# Fitting a small helical binder to a DUF19 protein

How does a binder grip a surface where greasy side chains lie among charges? This site on a DUF19 domain-containing protein from Caenorhabditis nigoni mixes leucine, valine and tyrosine with aspartate and arginine, beside a strand whose backbone can form hydrogen bonds. Covering the nonpolar parts releases water, but polar groups buried along the way need new partners.

Target sequence: MKLLGFPILLILLHVANGSDGKFRKLCLDMFNKERYEVAKEKGWANMNQLEYGERHEKLIQDTFDVYEDRCINRNVTTVLKNLQNMDNIIKIVLNPDSVKKYIGDVGSQKAACAYKKCKETGVETLAIAVDINSLVDPINGSPGSACPNNRQPDVQMLCELKKKKSN

Starting minibinder, 87 residues: YEETVRRLYDAVVESVRSGEVKQAAIDAVVALFESGLTAAQIVKRFREEMAKRIEEAGGHLSPEEQEFADASEKLAIELLLSYLASQ

Predicted complex (target, then binder):
């Protein structure tokens, strides 16, 4: 119940406003908030800040399209492997109870959300996609204290991508 | 692409039986996407082929046979989506 409540309220507000940009930002903020909490709880120094992944969002939409005529009533977790590069896996999670399992990988870089309501059953689904990088292990320490070279601690002490200095 | 759907079906079924994804299944997935089909169209055709095979076998599935059919469809879907993820 409590885990299901945090995305449903945001979906309803977003649908009422009709803004995809606000939905994407709320989605990303929820991921990064949870990742900070995981990094703090576990003592992990290298938790990346996620950026929104439009490609990840498209993969969720493709998954909805594949299952559309069946109107999924069950929790579904799909693990997508890169058939040409096995080091990078994208997880698509249709089950809100499983979200915490997949949002705490320190090496993740991008995430997305998408919403679908099944016309036949009325079931509302908030799906997430997040990349997993099994080659990156957690480093023990204060959050943000051991970011990769191309990243730096943000205000939440997640490892944010460094901005270009040009201009 | 009707022949390629049949090849995908056969390769997926063999992959489920053996516990290892066969290269023929991956090759069929690539060929179907290269012919211009979407993942949803491929899944629809895969389900139609499965339905034909079930009807040819008498139209009645034991619980074990239903579980196998579900596993075959799941693998086909995972291969299709994994291809898209690799693009």
């Amino acid at each position: 119940m409590k885990l299901l409540g945090f995305p449903i309220l945001l979906i309803l507000l977003h649908v009422a406003n009709g803004s995809d940009g606000k939905f994407r930002k709320l989605c990303l903020d929820m991921f990064n908030k949870e990742r900070y909490e995981v990094a703090k709880e576990k003592g992990w120094a290298n938790m990346n800040q996620l950026e929104y992944g439009e490609r990840h969002e498209k993969l969720i939409q493709d998954t909805f399209d594949v299952y559309e005529d069946r109107c999924i009533n069950r929790n579904v977790t799909t693990v997508l492997k890169n058939l040409q590069n096995m080091d990078n896996i994208i997880k698509i999670v249709l089950n809100p109870d499983s979200v915490k399992k997949y949002i705490g990988d320190v090496g993740s870089q991008k995430a997305a959300c998408a919403y679908k309501k099944c016309k036949e059953t009325g079931v509302e689904t908030l799906a997430i996609a997040v990349d997993i990088n099994s080659l990156v292990d957690p480093i023990n320490g204060s959050p943000g204290s051991a970011c990769p070279n191309n990243r730096q601690p943000d205000v939440q002490m997640l490892c944010e991508l460094k901005k270009k200095k040009s201009n | 692409y009707e022949e390629t759907v049949r090849r995908l079906y056969d390769a997926v079924v063999e992959s489920v039986r053996s516990g290892e994804v066969k290269q023929a299944a991956i090759d069929a997935v690539v060929a179907l996407f290269e012919s211009g089909l979407t993942a949803a169209q491929i899944v629809k055709r895969f389900r139609e082929e499965m339905a034909k095979r079930i009807e040819e076998a008498g139209g009645h599935l034991s619980p074990e046979e239903q579980e196998f059919a579900d596993a075959s469809e799941k693998l086909a879907i995972e291969l299709l989506l994994s291809y898209l993820a690799s693009q």

All structures and binding outcomes here were computed, and none was measured. A script chose the substitutions, making each mutant from the best design so far, called the reference. Residues belong to the binder unless marked as the target's.

## Mutant 1

Bearing leucine 81 to tyrosine and glutamine 87 to asparagine, the binder was predicted to bind far less strongly. Leu81, on helix 4, had nestled against target Asp62, Thr63 and Leu80, while Gln87 only grazed target Arg55. The mutant could not be placed reliably, perhaps because tyrosine was too bulky.

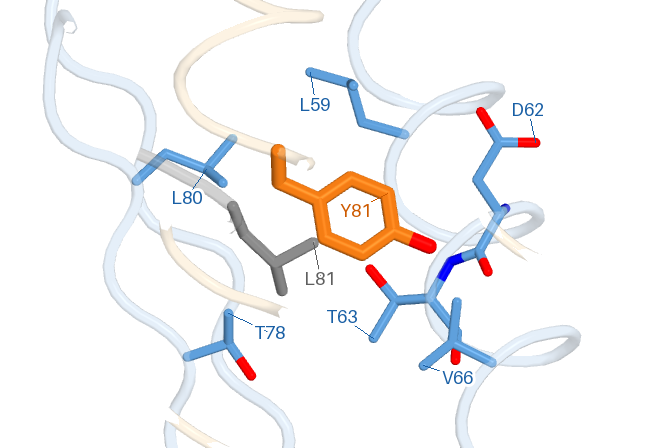
Leucine 81 to tyrosine near target Asp62, Thr63 and Leu80, with the old side chain gray, the new one orange and target residues blue. Dashes in these pictures mark polar contacts in a single prediction; the text goes by what most predictions agree on, which may be fewer bonds.

## Mutant 2

Here's what isoleucine 77 to serine and tyrosine 83 to glutamine did: they sharply lowered predicted affinity. On helix 4, Ile77 had covered target Val66 and Tyr67, and Tyr83 had met target Leu83. No dependable complex emerged, plausibly because polar replacements suited these greasy partners poorly.

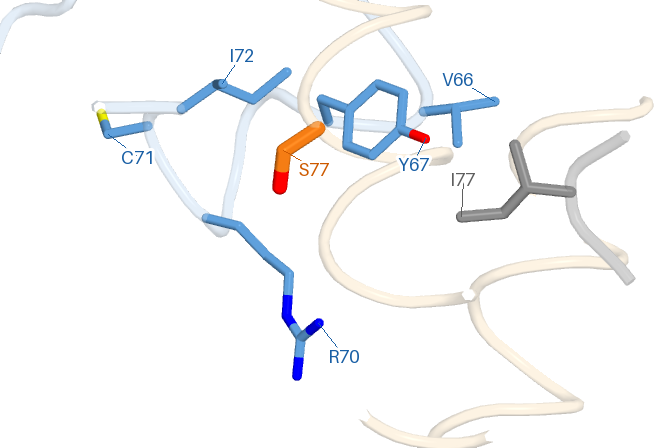
Isoleucine 77 to serine, overlaid on the reference near target Val66 and Tyr67.

## Mutant 3

Introduced together, valine 43 to serine, leucine 79 to isoleucine and leucine 81 to arginine severely compromised computed affinity. Val43, on helix 3, had rested on target Val66, while Leu79 hardly reached target Leu83. Losing nonpolar contact or burying a charge at position 81 could explain why no clear binding mode remained.

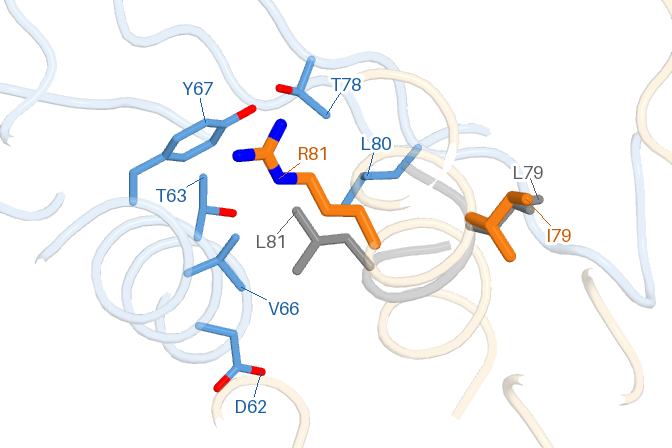
Leucine 81 to arginine and leucine 79 to isoleucine, overlaid on the reference near target Asp62 and Leu80.

## Mutant 4

Once given arginine 47 to phenylalanine and glutamate 73 to aspartate, the binder was expected to bind far more loosely. Arg47 had formed a salt bridge with target Asp69, and Glu73 with target Arg70. The mutant's placement was uncertain, but removing one charge and shortening the other's reach may have broken these pairings.

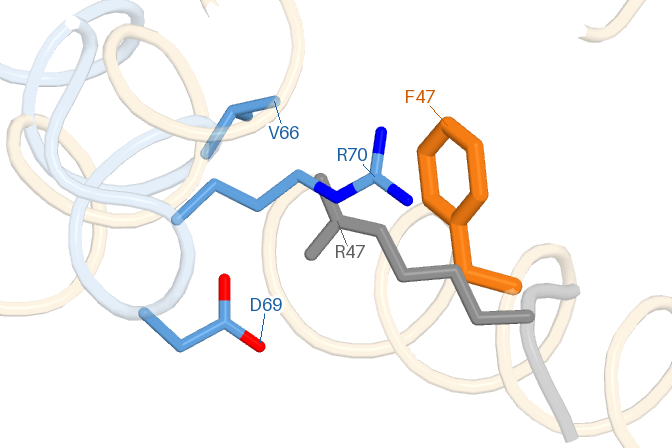
Arginine 47 to phenylalanine, overlaid on the reference near target Asp69 and Arg70.

## Mutant 5

For glutamate 73 to glycine with leucine 81 to glutamine, the computed verdict was a large loss. No convincing complex appeared. Glycine removed the charge facing target Arg70 and may have loosened helix 4, while glutamine put a polar amide where leucine had met target Leu80.

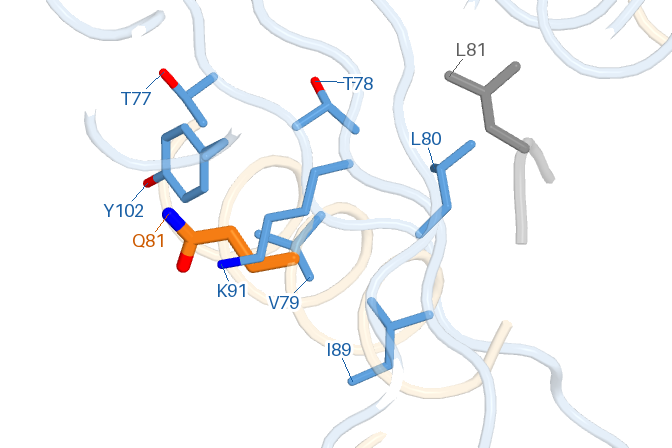
Leucine 81 to glutamine, overlaid on the reference with target Thr78, Val79 and Leu80.

## Mutant 6

With tyrosine 1 to methionine, glutamate 14 to alanine and glutamine 41 to glutamate, the complex was predicted to form far more readily. These positions, at the chain's start and on helices 1 and 3, made no lasting target contact before or after.

Elsewhere, Lys74 and Glu78 gained hydrogen bonds to the backbone of target Val76 and Thr78, respectively. Leu81 and Ala85 let go of target Leu80, and Ser82 lost its bond to the backbone of target Lys81. The benefit was presumably indirect, and this mutant became the reference.

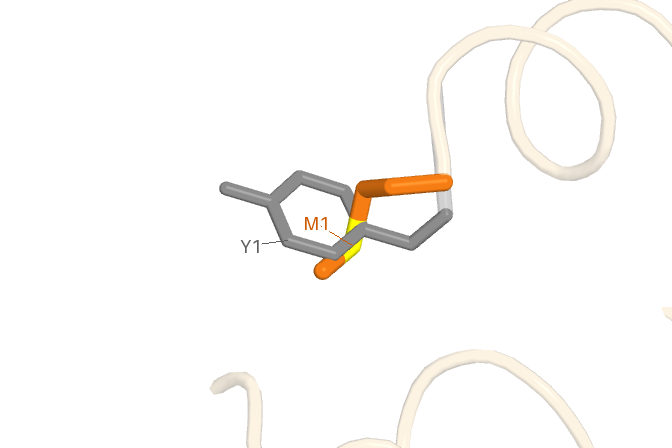
Tyrosine 1 to methionine, with no target residue close enough to draw.

## Mutant 7

Bearing isoleucine 26 to methionine, lysine 74 to arginine and tyrosine 83 to asparagine, the binder was predicted to bind less strongly. Positions 26 and 83 lost touch with target Leu83, and the backbone bonds to target Val76 and Thr78 disappeared. New contacts with target Asp65 and Arg55 apparently did not compensate.

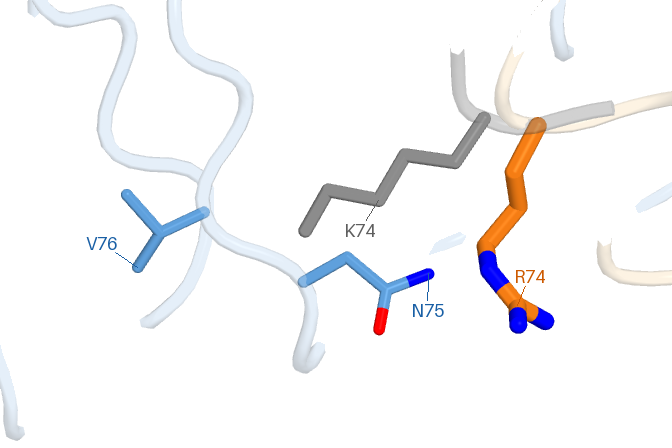
Lysine 74 to arginine beside target Asn75 and Val76.

## Mutant 8

Here's what alanine 40 to histidine and isoleucine 77 to tryptophan did: they lowered modelled affinity. Position 40 traded a light touch on target Asp65 and Val66 for one on target Glu68. Trp77 still covered target Val66 and Tyr67, so the contacts offered no clear explanation.

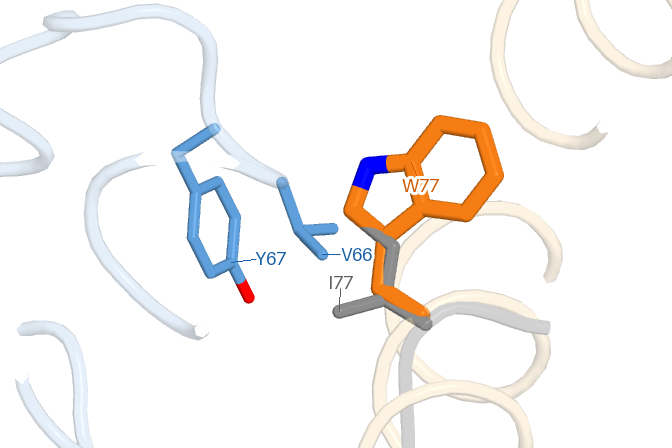
Isoleucine 77 to tryptophan beside target Val66 and Tyr67.

## Mutant 9

Introduced together, valine 30 to threonine and leucine 80 to alanine improved predicted affinity. Neither position, on helices 2 and 4, steadily touched the target in either form, so contacts did not explain the gain. Both substitutions were carried into the new reference.

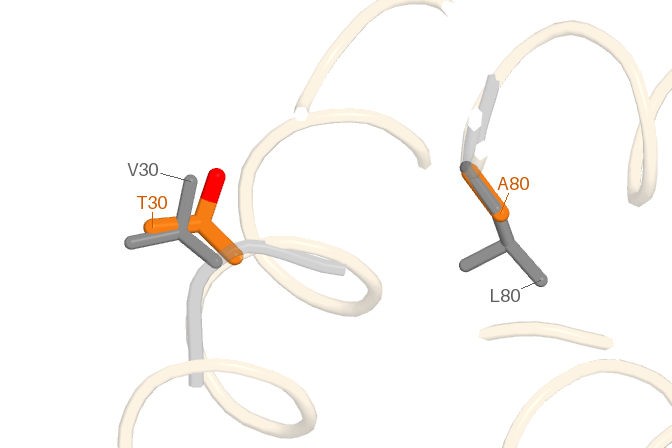
Valine 30 to threonine and leucine 80 to alanine, with no target residue nearby.

## Mutant 10

Once given alanine 40 to valine and glutamate 78 to leucine, the binder was expected to bind far more loosely. Val40 kept target Asp65 and added target Val66. Leu78 reached target Leu80, but could not make glutamate's hydrogen bond to the backbone of target Thr78. Extra nonpolar contact may have been a poor trade, though Val40 could also have been responsible.

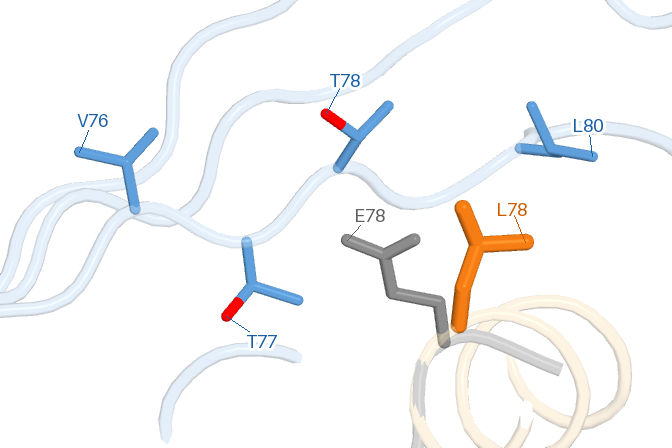
Glutamate 78 to leucine beside target Thr77, Thr78 and Leu80.

## Mutant 11

For valine 43 to phenylalanine with glutamate 78 to leucine, the computed verdict was a heavy loss. The binder found no trustworthy position. Leucine again removed the group that bonded to target Thr78, and phenylalanine may have crowded target Val66.

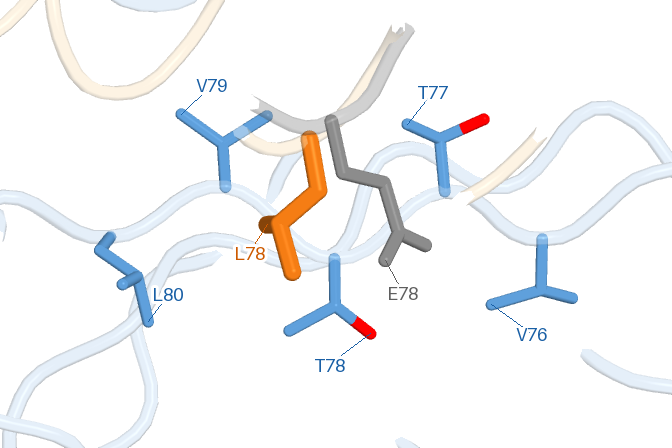
Glutamate 78 to leucine, overlaid on the reference along target Val76 through Leu80.

## Mutant 12

With lysine 22 to serine and alanine 31 to glutamate, the complex was predicted to form more readily. Neither the loop position 22 nor position 31 on helix 2 held the target before or after. However, neighboring Val21 now met target Met86, Leu81 regained target Leu80, and Ser86 bonded to the backbone of target Lys81. A subtle reseating may have helped, and this mutant became the reference.

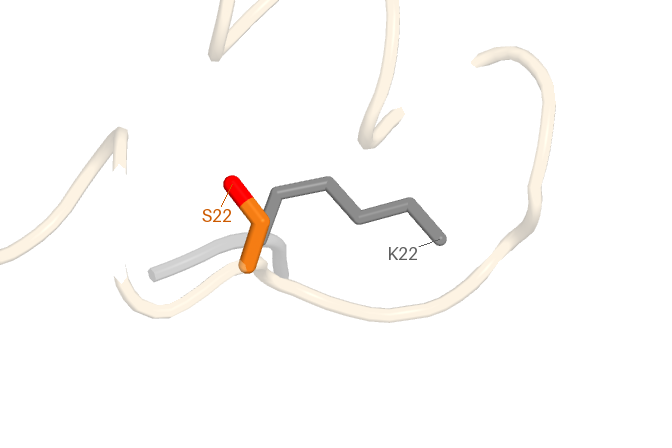
Lysine 22 to serine, with no target residue in range.

## Mutant 13

Bearing arginine 47 to alanine and serine 86 to glycine, the binder was predicted to bind less strongly. Arg47 had hydrogen-bonded to the backbone of target Val66, and Ser86 to that of target Lys81 and Leu83. The smaller residues lost these bonds, which seemingly outweighed regaining those to target Val76 and Thr78.

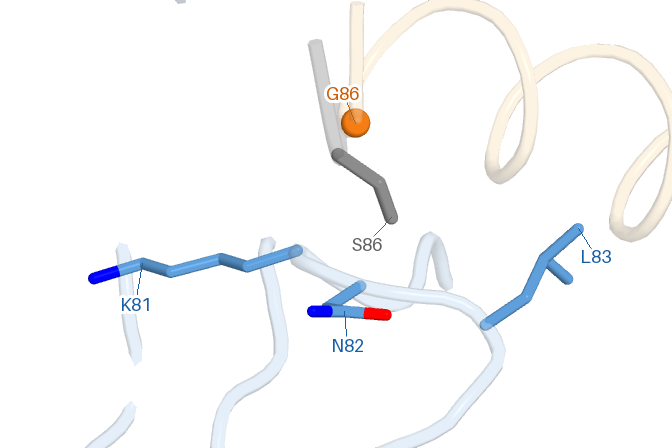
Serine 86 to glycine beside target Lys81, Asn82 and Leu83.

## Mutant 14

Here's what glutamate 73 to aspartate, glutamate 78 to alanine and leucine 81 to alanine did: they greatly lowered predicted affinity. The original side chains had reached target Arg70, Thr78 and the patch around target Val66, respectively. No reliable arrangement remained, suggesting that the shorter ones left helix 4 too little grip.

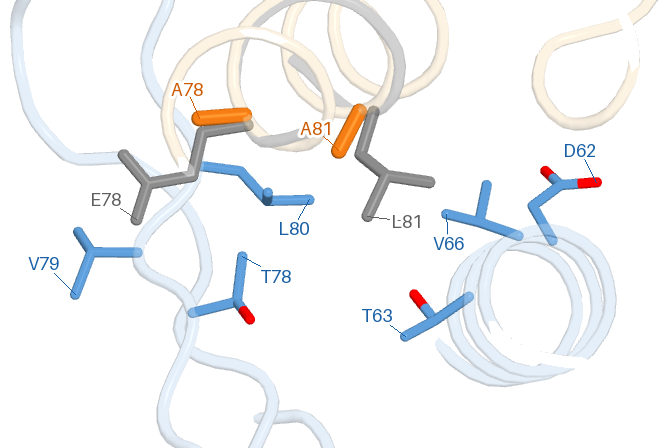
Leucine 81 and glutamate 78 to alanine, overlaid on the reference near target Val66, Thr78 and Leu80.

## Mutant 15

Introduced together, isoleucine 77 to tryptophan and leucine 79 to glutamine badly compromised computed affinity. The binding mode was unresolved, whereas Trp77 had kept hold of target Val66 and Tyr67 in mutant 8. Leu79 only brushed target Leu83 but might have supported the binder's fold, although the mutants also differed elsewhere.

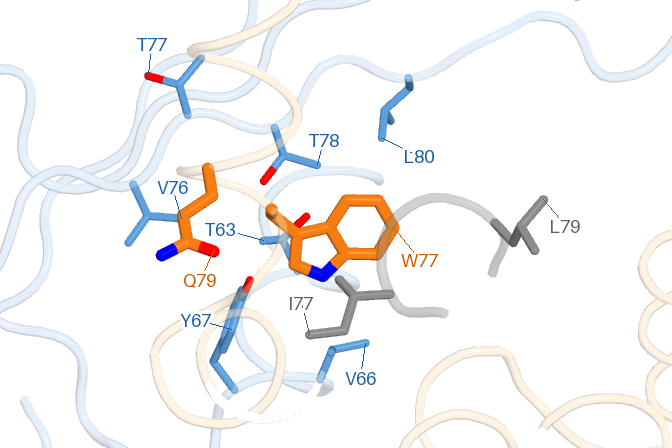
Isoleucine 77 to tryptophan and leucine 79 to glutamine, overlaid on the reference near target Val66 and Tyr67.

## Mutant 16

Once given glutamate 73 to lysine and leucine 79 to lysine, the binder was expected to bind far more loosely. No credible complex was found. Lys73 probably turned attraction to target Arg70 into repulsion, and a charge at position 79 may have unsettled the binder itself.

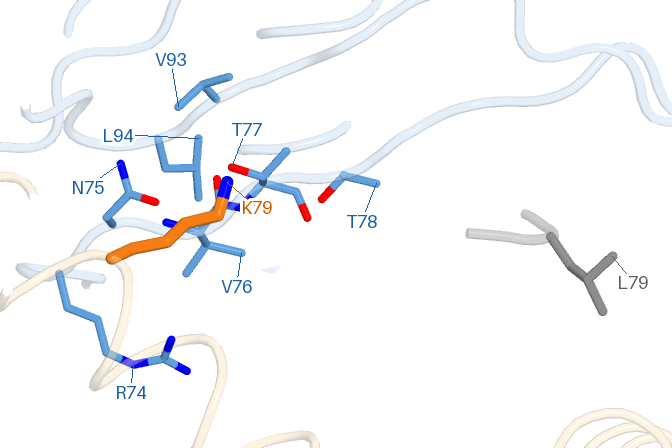
Leucine 79 to lysine, overlaid on the reference with target Val76, Thr77 and Thr78.

## Mutant 17

For isoleucine 77 to valine, glutamate 78 to lysine and leucine 81 to tyrosine, the computed verdict was a large loss. The substitutions trimmed the side chain facing target Tyr67, reversed the charge beside target Thr78 and added bulk near target Leu80. With the mutant's placement uncertain, none could be singled out.

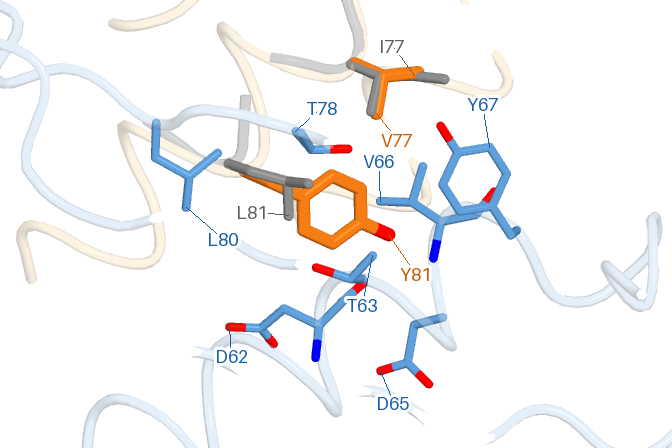
Leucine 81 to tyrosine and isoleucine 77 to valine, overlaid on the reference near target Val66, Tyr67 and Leu80.

## What the predictions favor

Mutant 12 was the best design, with predicted binding far stronger than at the start. It combined Met1, Ala14, Ser22, Thr30, Glu31, Glu41 and Ala80.

Its sequence: MEETVRRLYDAVVASVRSGEVSQAAIDAVTELFESGLTAAEIVKRFREEMAKRIEEAGGHLSPEEQEFADASEKLAIELALSYLASQ

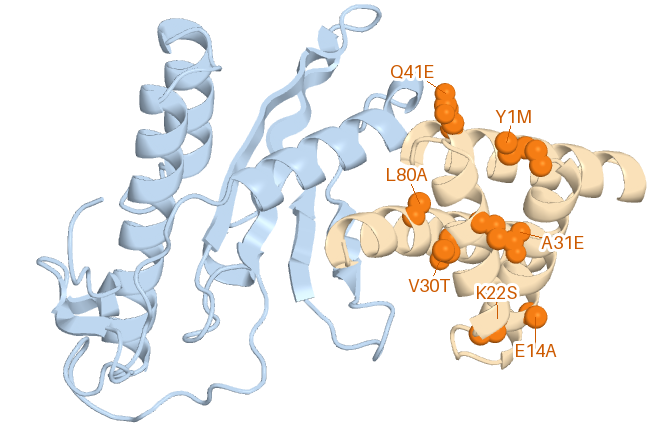
The whole final complex, with the target pale blue, the binder pale orange and side chains that differ from the start as orange spheres.

Every gain came from positions without steady target contact. Because substitutions always arrived in groups, the needs of single positions remain inferences.

The predictions favor an interface carried by helix 4 with support from helix 3. At its center are branched nonpolar side chains: Val43 and Ile77 on target Val66, and Leu81 between the target's helix and strand. Nearby, Ile26 and Tyr83 cover target Leu83. Around these, the predictions favor polar groups with the reach to meet their partners: Glu73 for target Arg70, Glu78 beside target Thr78, and Arg47, Ser82 and Ser86 for the target's backbone.

They argue against aromatic, polar or smaller replacements at positions 43, 77 and 81, against shortening Glu73 and Glu78 or removing their negative charge, and against polar residues at position 79. The favored approach is to preserve that face and vary the scaffold behind it.